# Nanobody changes against a Rikenella DUF4296 domain-containing protein

Target, a DUF4296 domain-containing protein from Rikenella: MTISFRKWFMLACAGIVSLSFTGCDDKNKEQNYLYTIGIEDYQYSSVGSGIDLFGPLTYLESLKIPSNLSVTSTNREDADAQAVARFDTEMAKIDADRLNTYSHYYFRYVLTSVERQQTIAQKEFGTK

Starting nanobody, numbered sequentially along the chain: EVQLVESGGGLVQAGGSLRLSCVASGIIDDNRILAWYRQPPGNERDWVATIFGLLRLYADSVKGRFTVSRDNAKNTLYLQMNSLEPEDTATYYCWDKRSDIWGQGTLVTVSS

This is the structural model for those sequences.
């Protein structure tokens, strides 16, 4: 059984590791920058006859990947870089070998800037 | 220990809307698989919707009509049901996968 879901796709799916955008005047003042981490485009099929409504989600739940990040920094470019580094660390928890019981799976984690509503980074798992 | 209490069920005319609530006594957070199920009279429990973080999944029979959501500040899971049909008549349950705890259910009756 294959379940396919589409979530809002804000802007380009390209990961932005070092977007060169500098802030304005108050460059020495620390600010909090907010991000979300979430799954978009979720699909899977299992081998055999069993129906598994949760598929990879049970494994993903066990990894305790945060849905929100807050980064304190003096400028947005640095905050984005820190958020991407944390996102990459969280994505590294996902071991594809734990998903080999599915004949087909695909999901995409997305790091989004809350203030800009913009995709900063993403990582795909499996094949469409 | 999580305890779940559904509310918001009742009698509604076909084509109408209803919002169900599921209040948790323990903390429910974005890292939980939470779901709505329904049990039509004389039938087995059927999956309706699942929420996990920002991901929301729906049974084909309710797609476009039902919306699952969560308010973490209130420890509450919601099911907004629109364009209700007589076939939506059932007792609706919320479920926390991690604890395998079910609510007691809330009855929804959709009259033609």
């Amino acid at each position: 059984m294959t379940i396919s879901f589409r979530k809002w796709f804000m802007l380009a799916c390209a990961g932005i590791v070092s977007l060169s955008f500098t802030g304005c005047d108050d460059k020495n003042k620390e600010q909090n920058y907010l991000y979300t981490i979430g799954i978009e485009d979720y699909q899977y099929s299992s081998v055999g006859s069993g129906i598994d409504l949760f598929g990879p989600l049970t494994y993903l739940e066990s990894l305790k990947i945060p849905s929100n990040l807050s980064v304190t920094s003096t400028n947005r470019e640095d905050a984005d870089a820190q958020a991407v580094a944390r996102f990459d660390t969280e994505m590294a928890k996902i071991d594809a070998d734990r998903l080999n019981t599915y004949s087909h799976y695909y999901f995409r984690y997305v790091l989004t800037s809350v203030e800009r509503q913009q995709t900063i980074a993403q990582k795909e798992f499996g094949t469409k | 220990e999580v305890q779940l209490v559904e509310s918001g069920g009742g009698l509604v005319q076909a084509g109408g809307s209803l919002r169900l609530s599921c209040v948790a006594s323990g903390i429910i957070d974005d890292n939980r698989i939470l779901a709505w199920y329904r049990q039509p009279p004389g039938n087995e429990r059927d999956w309706v919707a699942t929420i996990f973080g920002l991901l929301r999944l729906y049974a084909d029979s309710v797609k476009g009509r039902f919306t699952v959501s969560r308010d973490n500040a209130k420890n509450t899971l919601y099911l907004q049901m629109n364009s209700l049909e007589p076939e939506d008549t059932a007792t609706y349950y919320c479920w926390d996968k991690r604890s395998d705890i079910w609510g007691q259910g809330t009855l929804v009756t959709v009259s033609s």

All structures and binding effects here are computed, and none has been tested experimentally.

## Step 1: R32K and Y58L

For predicted binding, R32K with Y58L makes little difference. Binder position 32 in CDR1 only grazes target E61 as either residue, and position 58 in CDR2 makes no consistent contact. Elsewhere, small gains, including a hydrogen bond from binder D30 to target N68, accompany lost packing between binder K97 and target T58. The starting sequence remains the working design.

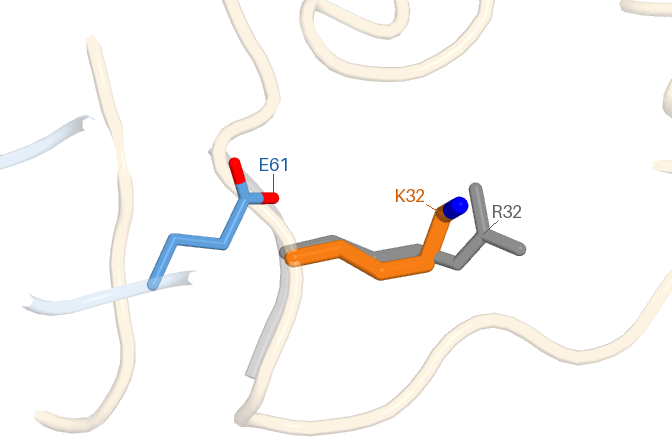
R32K near target E61, with the old side chain gray, the new one orange and target residues blue. Each close-up shows one of several predicted models, with close polar atoms joined by dashes; the description keeps to bonds found in a majority of the models.

## Step 2: R32K and F52W

The binder with R32K and F52W is predicted to underperform the working design. Binder F52 in CDR2 rests against target I39, L57 and E61. Tryptophan keeps these and adds L60, but binder K32 loses touch with the target, and K97 trades packing on target F54 for a salt bridge to E61. The larger ring may shift the fit, though neither change is isolated. Both are dropped.

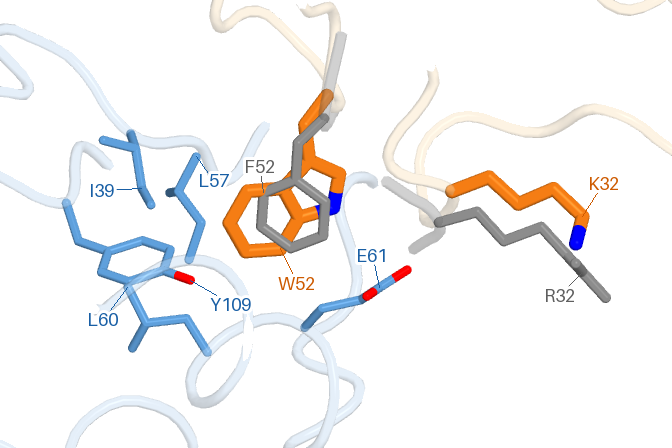
F52W and R32K with target I39, L57, L60, E61 and Y109.

## Step 3: I33S and L57I

Against the working design, I33S with L57I loses heavily on predicted affinity, and no reliable pose emerges. Binder I33 in CDR1 normally packs against target F54, L57 and E61, with a backbone hydrogen bond to E61, while binder L57 in CDR2 meets target Y42. A small polar serine plausibly leaves the hydrophobic patch uncovered, but L57I could contribute too. Neither stays.

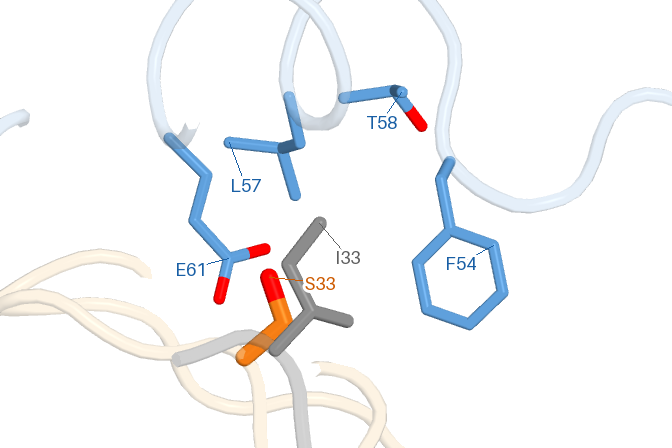
I33S with target F54, L57, T58 and E61.

## Step 4: F52D and Y58E

F52D with Y58E sharply reduces modeled engagement, again leaving no dependable pose. Binder Y58 has no stable target contact, so suspicion falls on F52D, which would put a carboxylate against hydrophobic target I39 and L57 and beside acidic E61. The pair is discarded.

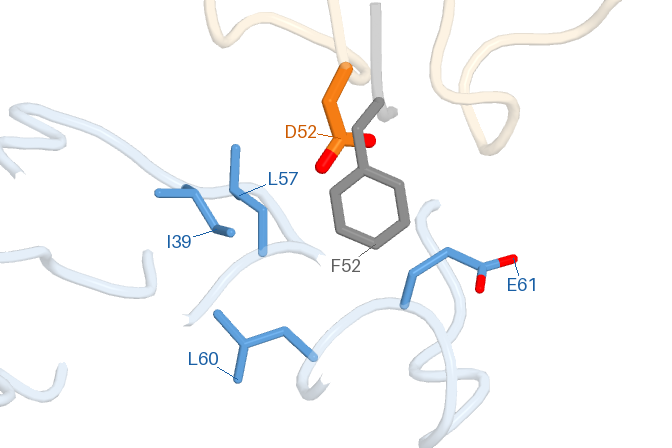
F52D with target I39, L57, L60 and E61.

## Step 5: R32E

The R32E variant is expected to bind about as tightly as the working design. Both side chains only brush target E61, which may be why reversing the charge matters so little in this pose. R32 stays.

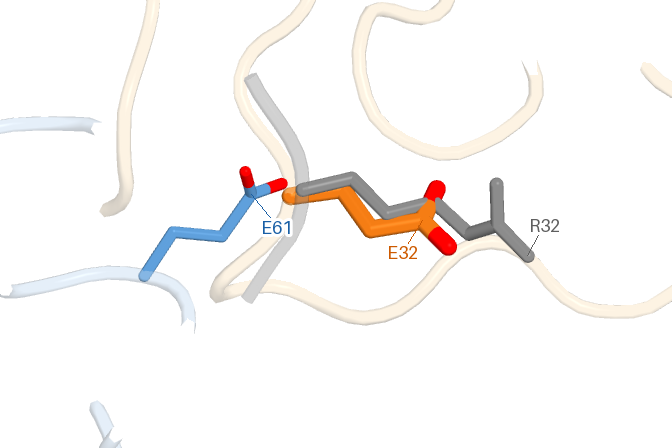
R32E near target E61.

## Step 6: F52I

Versus the working design, F52I is predicted to bind worse. Isoleucine loses the ring's contacts with target I39 and E61 and hardly reaches target L57. Being hydrophobic seems insufficient here without the reach and shape of phenylalanine, so F52 stays.

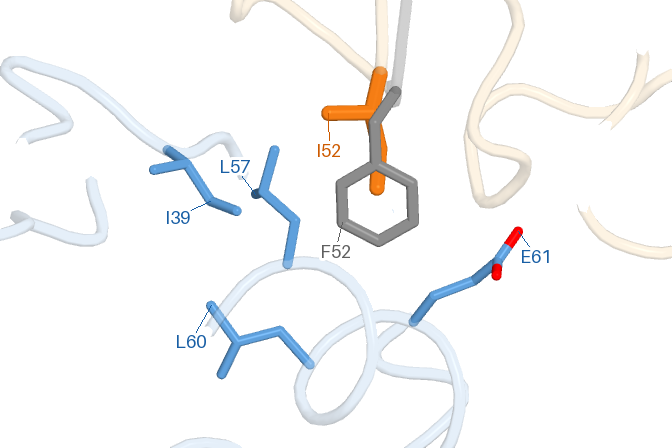
F52I with target I39, L57, L60 and E61.

## Step 7: I33F

For predicted binding, I33F is harmful. The ring still meets target F54, L57 and E61, but the backbone hydrogen bond disappears, and binder W95 and K97 in CDR3 lose contact with target F54. Extra bulk probably pushes neighboring contacts apart. I33 stays.

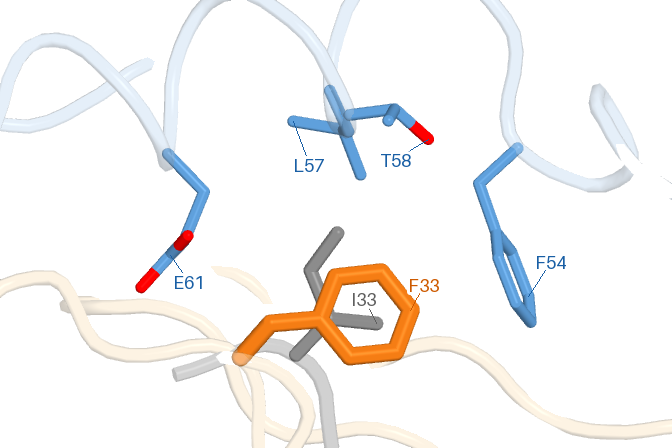
I33F with target F54, L57, T58 and E61.

## Step 8: L57M

The binder with L57M matches the working design in the predictions. Methionine lies against target Y42 as leucine does, and binder L54 picks up target G38. Either aliphatic side chain appears to suit this spot, and leucine is kept.

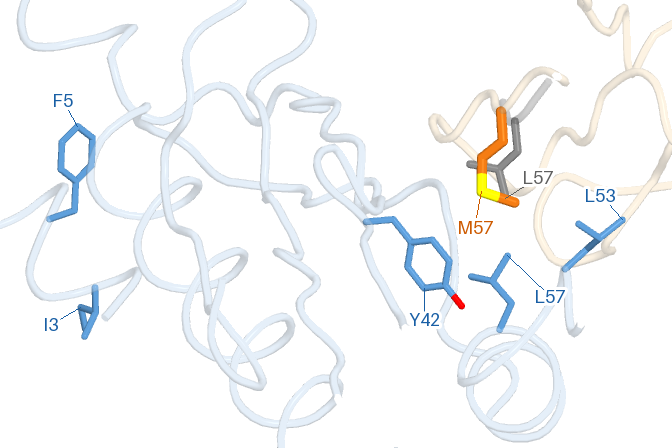
Binder L57M with target residues including Y42, L53 and L57.

## Step 9: R98L

Against the working design, R98L wins on predicted affinity. Binder R98 in CDR3 forms a salt bridge with target E61, whereas leucine only skims it, and binder T50 loosens its contact with target F54. These contacts don't explain the gain, though exposed salt bridges often contribute little because water competes for both charges. R98L joins the working design.

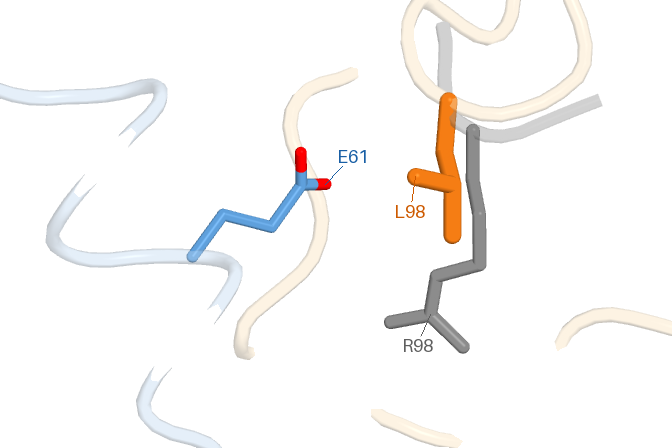
R98L near target E61.

## Step 10: R32K and I33H

With R32K and I33H, modeled engagement falls far below the working design's. Histidine keeps the backbone hydrogen bond and the packing on target F54 and L57, but stops packing on E61, which binder K32 still only grazes. Binder D30 gains contacts with target S67 and N68, while D96 sits near the like-charged E61. That repulsion and a polar ring on a hydrophobic patch could both hurt. Neither change is kept.

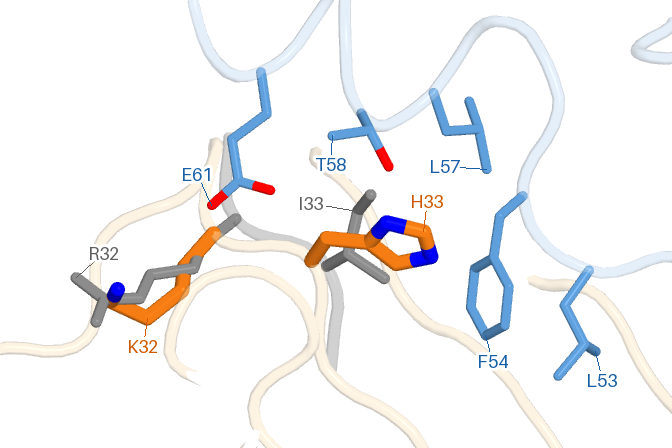
I33H and R32K with target L53, F54, L57, T58 and E61.

## Step 11: I33P and L98M

The I33P and L98M variant is expected to bind far less tightly than the working design, and it has no convincing pose. Proline lacks a backbone NH and restricts the loop, so it could disrupt the hydrogen bond from binder position 33 to target E61. L98 has only marginal contact to lose, making it the less likely cause. Both changes are dropped.

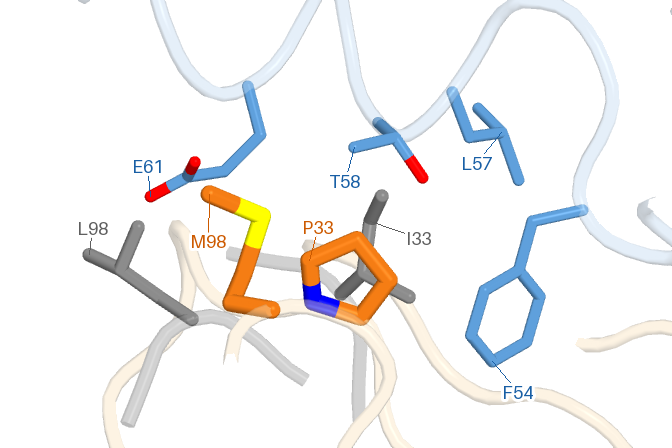
I33P and L98M with target F54, L57, T58 and E61.

## Step 12: I33L and K97R

Versus the working design, I33L with K97R is predicted to bind equally well. Leucine retains the backbone hydrogen bond and the packing on target F54 and L57, but not the packing on E61. Binder K97 now lies against target F54 and hydrogen bonds to T58, while arginine instead packs on T58 and forms a salt bridge with E61. Binder W47 and T50 gain contact with target F54. The working design is unchanged.

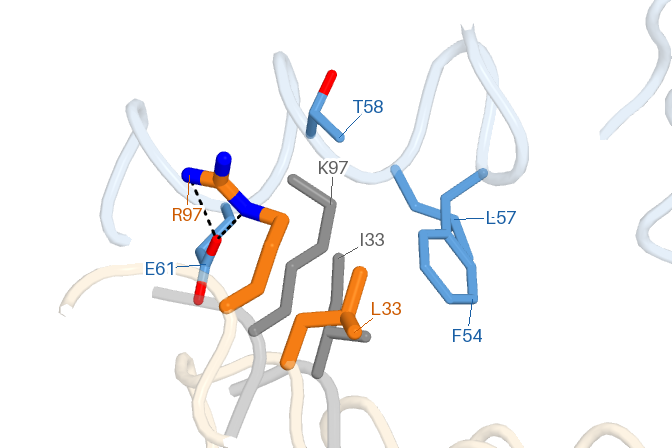
I33L and K97R with target F54, L57, T58 and E61.

## Step 13: I33L

For predicted binding, I33L alone is harmful. It again gives up packing on target E61, suggesting that isoleucine's branching fits better. Comparison with step 12 implies that K97R offsets this cost, perhaps through its salt bridge. I33 stays.

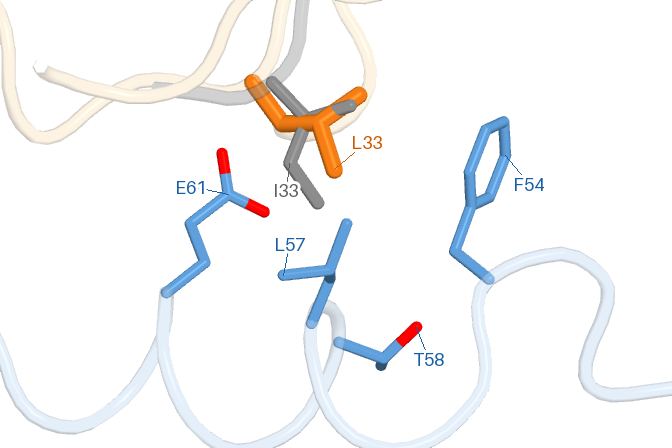
I33L with target F54, L57, T58 and E61.

## Step 14: N31D and T50Y

The binder with N31D and T50Y is predicted to underperform the working design by a wide margin. Binder N31 in CDR1 hydrogen bonds to the backbone of target I65. Aspartate, lacking the amide donor, loses that bond and only brushes the area. Tyrosine in CDR2 packs on target F54 and L57, where threonine hardly reaches F54, and binder K97 gains a salt bridge to E61. The lost bond or crowding by tyrosine could be responsible. Neither change stays.

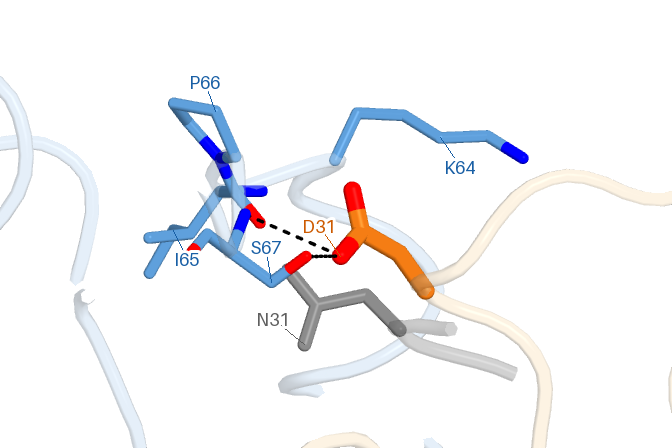
N31D with target K64, I65, P66 and S67.

## Step 15: R32K

Against the working design, R32K alone loses on predicted affinity. Lysine grazes target E61 just as arginine does, and binder D30 gains packing on target S67, so the contacts offer no clear reason. R32 stays.

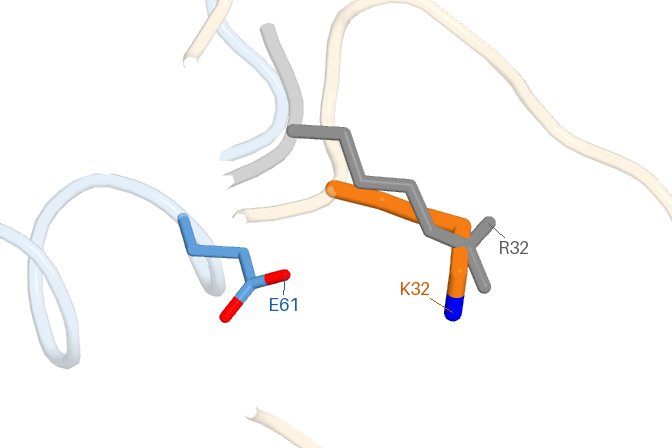
R32K near target E61.

## Step 16: R32K and K97P

R32K with K97P improves modeled engagement over the working design. Binder K32 now packs against target E61 and forms a salt bridge with it. Proline gives up K97's hydrogen bond to target T58 but keeps contact with F54. Binder I33 gains target T58, A35 gains F54, and D30 gains S67. Since R32K alone is unfavorable, proline seems to make the difference, perhaps by stiffening CDR3 and letting CDR1 settle closer, though it is never tried alone. Both changes are kept.

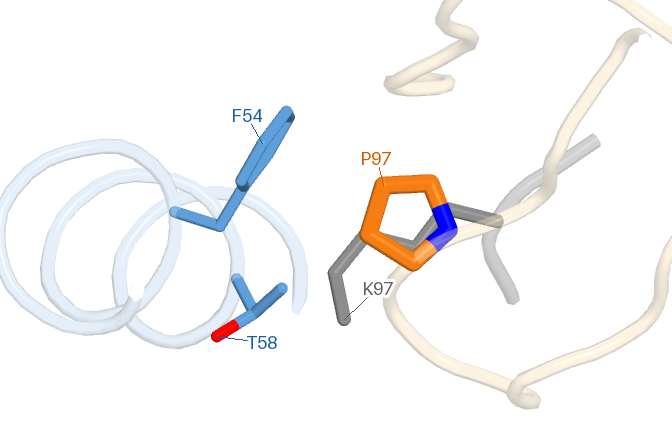
K97P with target F54 and T58.

## The resulting design

The best design carries R32K, K97P and R98L. It is predicted to bind far better than the start, with moderate confidence in the modeled interface.

Final sequence: EVQLVESGGGLVQAGGSLRLSCVASGIIDDNKILAWYRQPPGNERDWVATIFGLLRLYADSVKGRFTVSRDNAKNTLYLQMNSLEPEDTATYYCWDPLSDIWGQGTLVTVSS

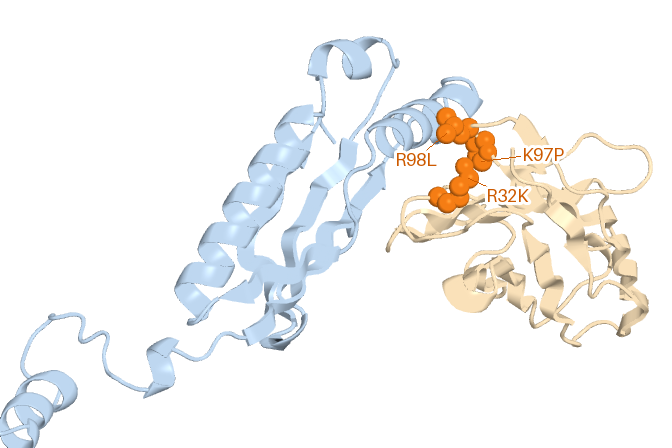
The final complex, with the target pale blue, the binder pale orange and side chains that differ from the start as orange spheres.

## What this target wants

The predictions favor close hydrophobic packing on the target's helical L53, F54 and L57, extending to strand residues I39 and Y42. Binder A35, Y37, W47, T50, W95 and P97 surround target F54, while F52 and L55 cover I39 and L57. The preferred side chains are isoleucine at binder position 33, with its backbone bond to target E61 intact, and phenylalanine at 52. Binder position 57 accepts leucine or methionine against target Y42, and N31 supplies a hydrogen bond to target I65.

Around target E61, placement appears to matter more than charge alone. The models prefer leucine at binder position 98 despite the lost salt bridge, and favor lysine at 32 when paired with proline at 97. They argue against bulky, polar or proline replacements at 33, against replacing F52 and against the N31D and T50Y pair, although several of those warnings rest on combined changes.